Q: What surface of the target does this nanobody cover?

A: It covers a strand, a neighbouring helix and nearby loops of a DUF4911 domain-containing protein from Desulfocapsaceae. All structures and binding effects here are computed, not measured.

Q: The target is: MAVLKTQYLRISKDKFHYLKFILEGYDNLAILSSFDNNGVVVLRYPDGLSRELFELLESIAVDIGPGF

The starting nanobody is: QVQLQESGGGLVQAGGSLRLSCAASGGSVSRYIMGWFRQAPGKEREFVAASEHGDLSPYYADSVRGRFTISRDNAKNTVYLEMNSLKPEDTAVYYCAASRIPFVILLNEDGYDFWGQGTQVTVSS

The predicted pose of the binder on its target:
């Protein structure tokens, strides 16, 4: 059984479904769920895929971060 | 590679205030999400606060919201944590950290690439 890690992050509140769609396109690299009403979400992912996850997050950060 | 150095810690009575500084060198704070974490003895390092570029959208842990303020001075390449209404529960080593991932605020230490050595804050009753 792979070790699962948890990453909490704040994104724009209206970008939850966009992020979910992107993750599904990456073979569900991480499983996304909502954490609170302030735009904090939870990603659960295999420890061996941390590099891939953080590279993806960096590449799409401008699209999921808070709007002005 | 950016290097971070905290200062401003010390002993303060409950209800008091402190201002922590995090001076950066070898890179500009304006390029990073800058955050503060803390670690009390026997506990895991926990998220305290972080801000985006220019402090326009800071995020705070629930335990400090309304009491702590994160800010930065890009001309001095420095990030600050103003801590007011301090409680004994705030006693910890405070760490400054920087993440290369822009625009989102990571609440776990795993997302931060660069760390200072820490500064001790002790709040007495």
């Amino acid at each position: 059984m792979a070790v699962l890690k948890t990453q909490y992050l704040r994104i724009s509140k209206d970008k939850f479904h966009y992020l979910k769609f992107i993750l599904e396109g990456y073979d569900n690299l991480a499983i996304l769920s909502s954490f609170d009403n302030n735009g904090v979400v939870v990603l659960r992912y295999p420890d061996g895929l941390s590099r891939e996850l953080f590279e993806l997050l960096e590449s799409i950060a401008v699209d999921i971060g808070p709007g002005f | 590679q950016v290097q971070l150095q905290e200062s401003g810690g010390g002993l303060v009575q409950a209800g008091g205030s402190l201002r922590l500084s995090c001076a950066a060198s070898g890179g500009s704070v304006s390029r990073y999400i800058m955050g503060w974490f803390r670690q009390a003895p026997g506990k895991e390092r926990e998220f305290v606060a972080a801000s985006e570029h220019g402090d326009l959208s800071p995020y705070y842990a629930d335990s400090v919201r309304g009491r702590f303020t994160i800010s930065r001075d890009n001309a001095k390449n420095t990030v600050y944590l103003e801590m007011n209404s301090l409680k004994p529960e705030d006693t910890a080593v405070y760490y400054c950290a920087a993440s290369r991932i822009p625009f989102v605020i990571l609440l776990n230490e795993d997302g931060y690439d660069f760390w200072g050595q820490g500064t001790q804050v002790t709040v007495s009753s």

Numbering is sequential along each chain, and every substitution is in the binder. What does Phe103 to Lys do?

A: In CDR3, Phe103 touches target Ala61 and Val62. Predicted binding is improved, making this mutant the parent. Lys keeps the Val62 contact and may better suit the helix's end.

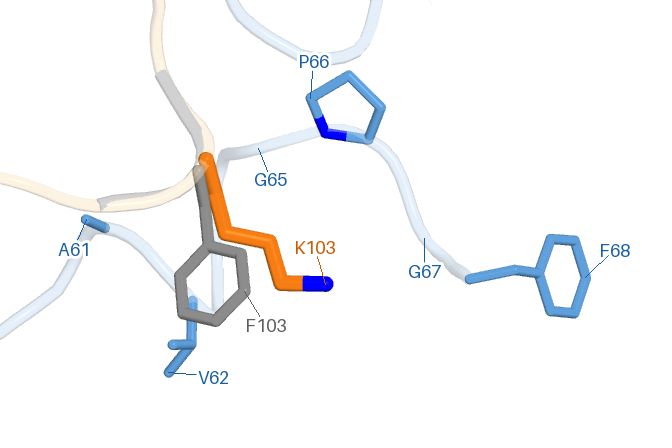
Phe103 (gray) to Lys (orange), with target residues including Ala61, Val62 and Pro66 in blue. Dashes in these pictures mark polar contacts in a single prediction; some don't hold up in repeat predictions, and the text doesn't count them.

Q: And Arg100 to Asn?

A: This CDR3 arginine forms a salt bridge with target Glu58. Predicted affinity falls sharply, with no reliable pose, possibly because Asn lacks both reach and charge.

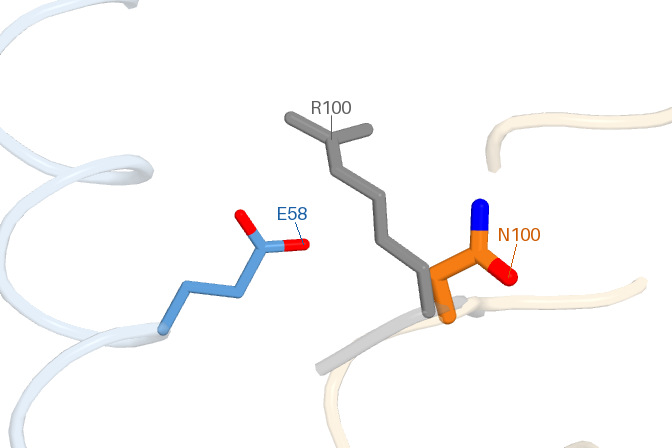
Arg100 to Asn beside target Glu58.

Q: What about Ile105 to Glu?

A: Ile105, in CDR3, lies against target Arg10, their backbones hydrogen-bonded. The predicted effect is strongly negative, and the pose is uncertain. Despite its complementary charge, Glu may support strand pairing less well than branched Ile.

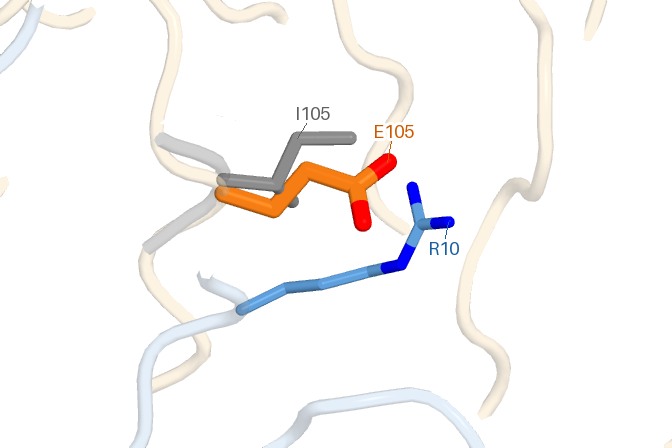
Ile105 to Glu beside target Arg10.

Q: Leu56 to His with Arg100 to Lys?

A: Leu56, in CDR2, grazes target Phe68, while Arg100 pairs with Glu58. Predicted affinity rises, and both substitutions enter the parent. His rests on Phe68, Lys100 only brushes Glu58, and binder Lys103 gains a hydrogen bond to target Pro66's backbone. Ring packing may help, but neither substitution is isolated.

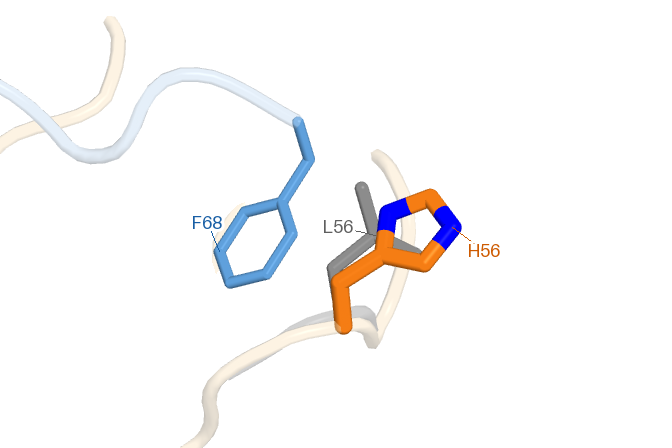
Leu56 to His beside target Phe68.

Q: How does Ile101 to Met fare?

A: Ile101, in CDR3, contacts target Leu57 and Glu58. Predicted binding is essentially unchanged, so the parent stays. Met also reaches Ala61, without evident benefit.

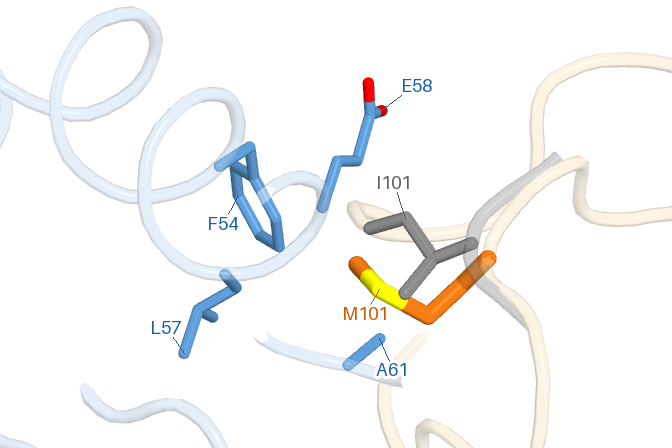
Ile101 to Met with target Phe54, Leu57, Glu58 and Ala61.

Q: Tyr59 to Lys with Val104 to Ala?

A: CDR2's Tyr59 touches target Val40, and CDR3's Val104 meets target Leu9 and Ile64. Predicted binding is greatly reduced, with no dependable pose. Either substitution could remove hydrophobic packing.

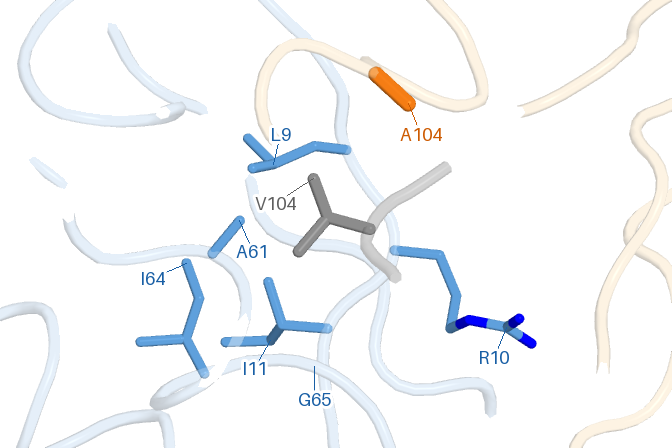
Val104 to Ala, laid onto the parent's pose, near target Leu9, Ile11 and Ile64.

Q: Pro102 to Met with Asn108 to Asp?

A: In CDR3, Pro102 touches target Ala61, and Asn108 hydrogen-bonds to target Gln7 and the backbone of Thr6 and Tyr8. Predicted affinity falls steeply. Met scarcely reaches Ala61, Asp touches Gln7 and Tyr8 without those bonds, and binder Lys103 loses its bond. Asp's side chain cannot donate hydrogen bonds, which may contribute, as may losing proline's rigidity.

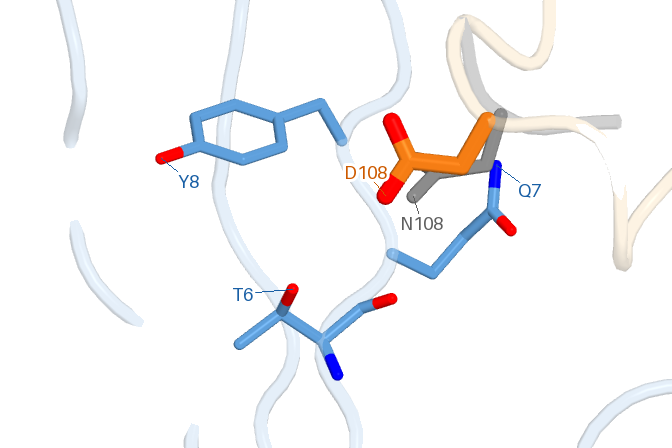
Asn108 to Asp with target Thr6, Gln7 and Tyr8.

Q: Val104 to Phe with Leu107 to Tyr?

A: Val104 contacts target Leu9 and Ile64. CDR3's Leu107 touches target Tyr8 and Val40 and pairs with Tyr8's backbone. The predicted effect is heavily negative. No clear pose emerges, and either ring might crowd the interface.

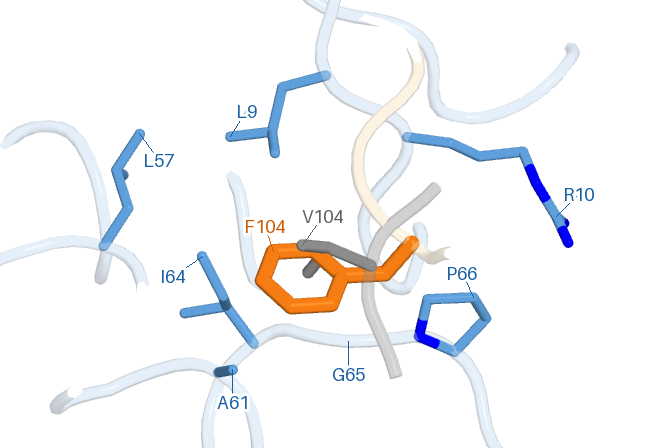
Val104 to Phe near target Leu9, Ala61 and Ile64.

Q: Tyr59 to Leu with Ile105 to Asp?

A: The originals contact target Val40 and Arg10, respectively. Predicted binding is much reduced, leaving the pose unresolved. This echoes Glu at 105, though losing Tyr59 may also matter.

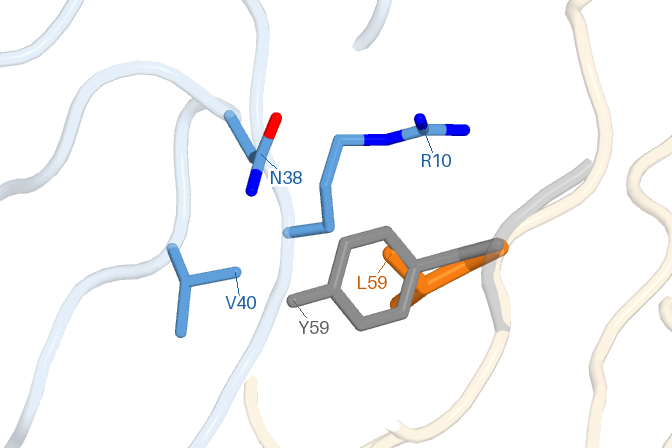
Tyr59 to Leu, laid onto the parent's pose, with target Arg10, Asn38 and Val40.

Q: What about reverting Lys100 to Arg and Lys103 to Phe?

A: Lys100 brushes target Glu58, while Lys103 touches target Val62 and Gly65 and bonds to Pro66. Predicted affinity falls. Arg only grazes Glu58, and Phe returns to Ala61 and Val62 without the hydrogen bond. That fits the earlier preference for Lys103, without excluding an effect at 100.

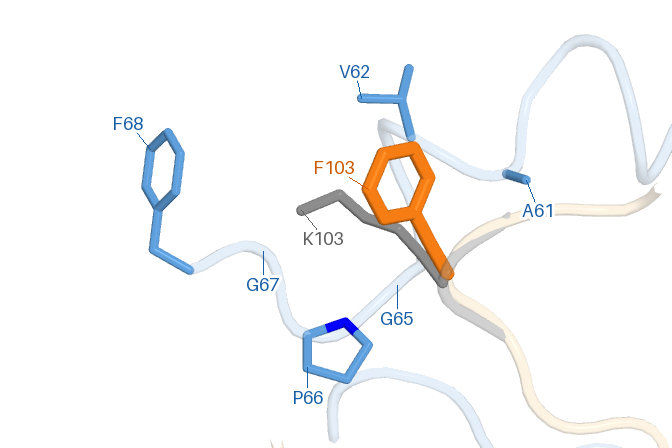
Lys103 to Phe near target Ala61, Val62, Gly65 and Pro66.

Q: Leu107 to Thr with Asn108 to Tyr?

A: Both originals hydrogen-bond to the target strand around Tyr8. The predicted effect is strongly negative, with no trustworthy pose. Thr offers less hydrophobic surface and Tyr lacks Asn's amide, so either could be responsible.

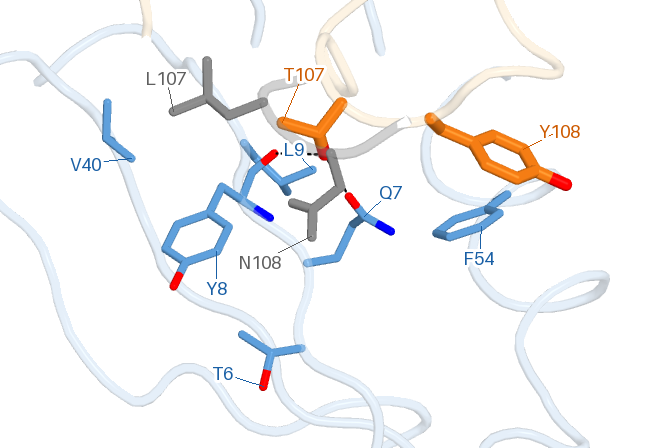
Leu107 to Thr and Asn108 to Tyr near target Thr6, Gln7, Tyr8 and Val40.

Q: And Ile33 to Ala?

A: Ile33, in CDR1, has no consistent target contact. Predicted binding is greatly reduced. Ala has none either, so contacts do not explain this. Ile may support the binding loops.

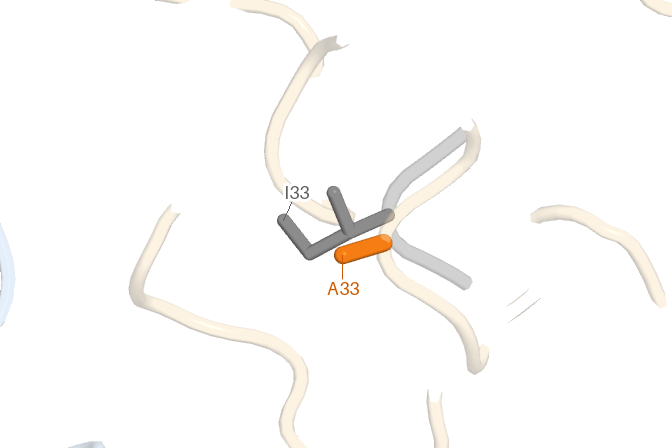
Ile33 to Ala, with no target residue close enough to draw.

Q: Leu107 to Phe with Asp110 to Ser?

A: Leu107 lies on target Tyr8 and Val40. CDR3's Asp110 forms a salt bridge with target Lys5 and touches Phe54. Predicted affinity falls sharply, and placement is uncertain. Added bulk, lost charge or both could explain it.

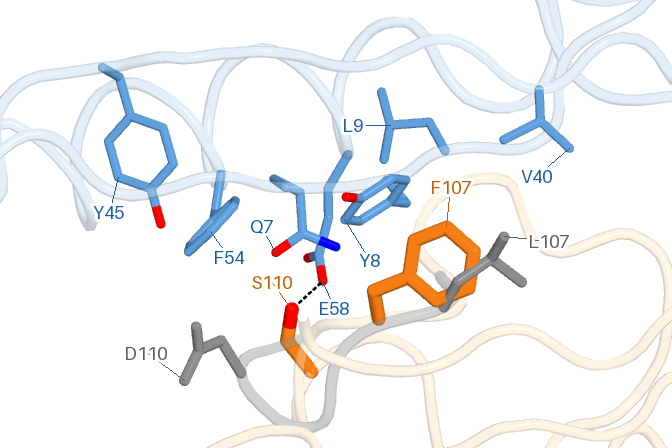
Leu107 to Phe and Asp110 to Ser near target Tyr8, Val40 and Phe54.

Q: What does Asp110 to Trp do alone?

A: Asp110 meets target Lys5 and Phe54. Predicted binding is severely reduced. Trp keeps the Phe54 contact, but the salt bridge disappears, as does binder Lys103's hydrogen bond. A small acidic residue seems better suited here.

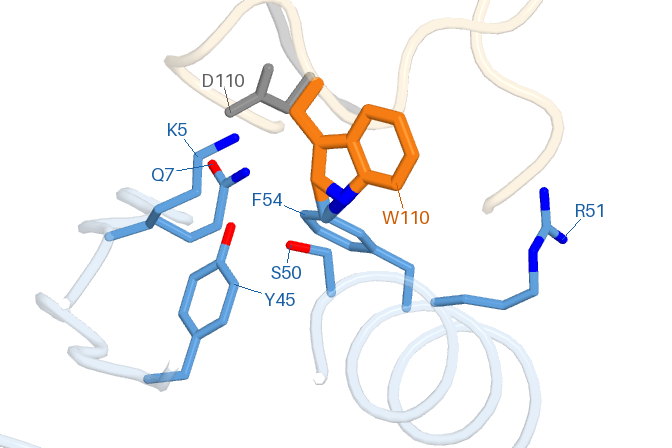
Asp110 to Trp near target Lys5, Gln7, Tyr45 and Phe54.

Q: Tyr59 to Asn with Ile101 to Phe?

A: Tyr59 touches target Val40, and Ile101 touches target Leu57 and Glu58. The predicted effect is very negative, without a reliable pose. Asn may lose packing, or rigid Phe may fit the helix poorly.

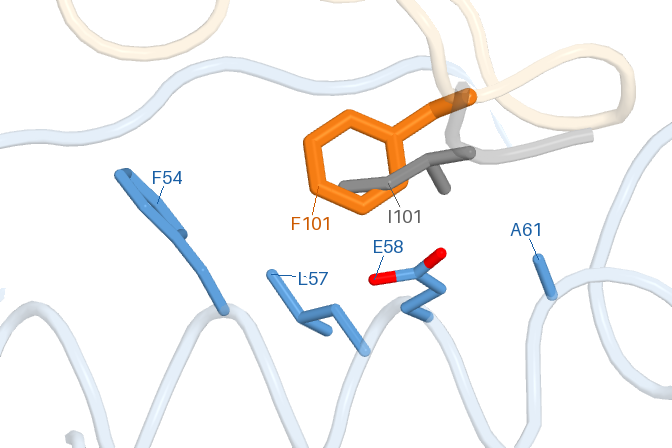
Ile101 to Phe with target Phe54, Leu57, Glu58 and Ala61.

Q: Val104 to Phe with Asp113 to Ser?

A: Val104 sits against target Leu9 and Ile64, while CDR3's Asp113 has no persistent contact. Predicted affinity falls steeply, leaving no clear pose. Crowding would fit both Phe104 mutants, though neither isolates it.

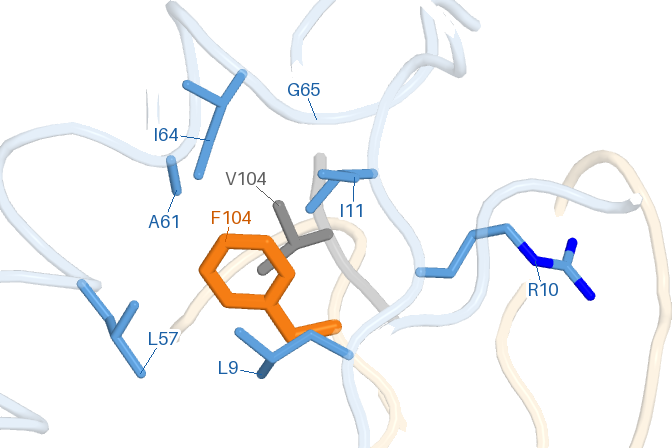
Val104 to Phe near target Leu9, Ile11 and Ile64.

Q: Ile101 to Met with Leu106 to Asn?

A: Ile101 contacts target Leu57 and Glu58, and CDR3's Leu106 contacts target Gln7 and Leu9. Predicted binding is improved, and this mutant becomes the parent. Met adds Ala61, while Asn106 keeps Leu9 and hydrogen-bonds to Gln7. Binder Glu52 gains contact with target Phe68, and binder Pro102 with Val62. Binder Lys103 trades its Pro66 bond for packing, and Asn108 loses its Gln7 bond. Since Met alone is neutral, Asn106 probably helps, perhaps jointly with Met.

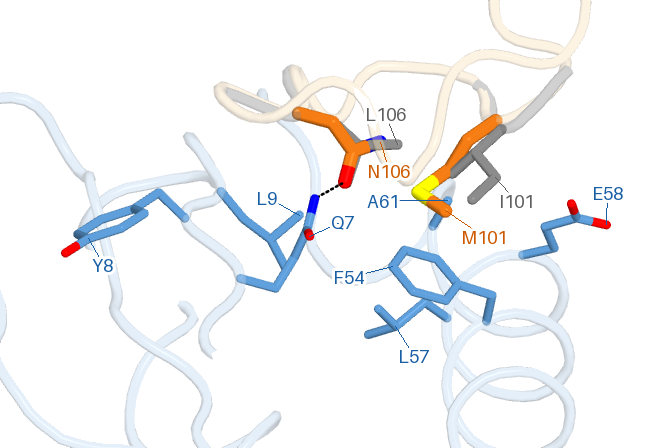
Ile101 to Met and Leu106 to Asn near target Gln7, Leu9, Leu57 and Ala61.

Q: Which design is best overall?

A: This parent, whose predicted binding is greatly improved over the start. It carries His56, Lys100, Met101, Lys103 and Asn106: QVQLQESGGGLVQAGGSLRLSCAASGGSVSRYIMGWFRQAPGKEREFVAASEHGDHSPYYADSVRGRFTISRDNAKNTVYLEMNSLKPEDTAVYYCAASKMPKVINLNEDGYDFWGQGTQVTVSS

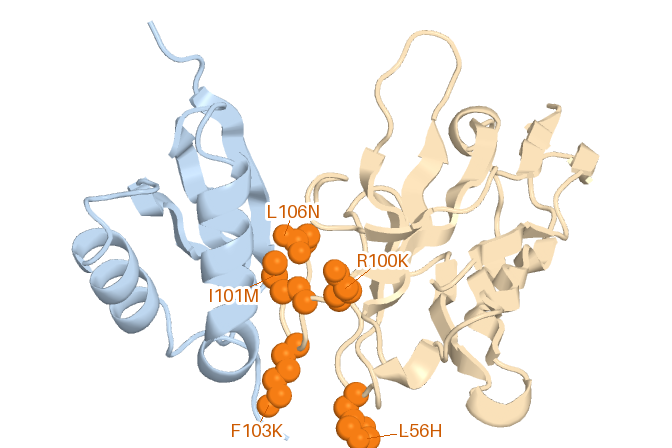
The final complex, with the target pale blue, the binder pale orange and substituted side chains as orange spheres.

Q: What does this target want from a binder?

A: The predictions favor a CDR3 that pairs with the target strand and covers the helix. Along the strand, they favor aliphatic binder residues at 105 and 107, whose backbones bond to target Arg10 and Tyr8, amides at 106 and 108, and Asp110 opposite target Lys5. Toward the helix, they favor compact Val104, Met or Ile at 101, Pro102, Lys103 and a positive charge at 100. Elsewhere, they favor keeping Ile33, Tyr59 on target Val40, and His56 by target Phe68.

They disfavor acids at 105, Asn100, Ala33 and Trp110. Mutants that resize 104, put rings at 107 or replace Tyr59 or Asn108 also fare poorly, but that evidence, like the support for His56 and Pro102, comes only from paired substitutions.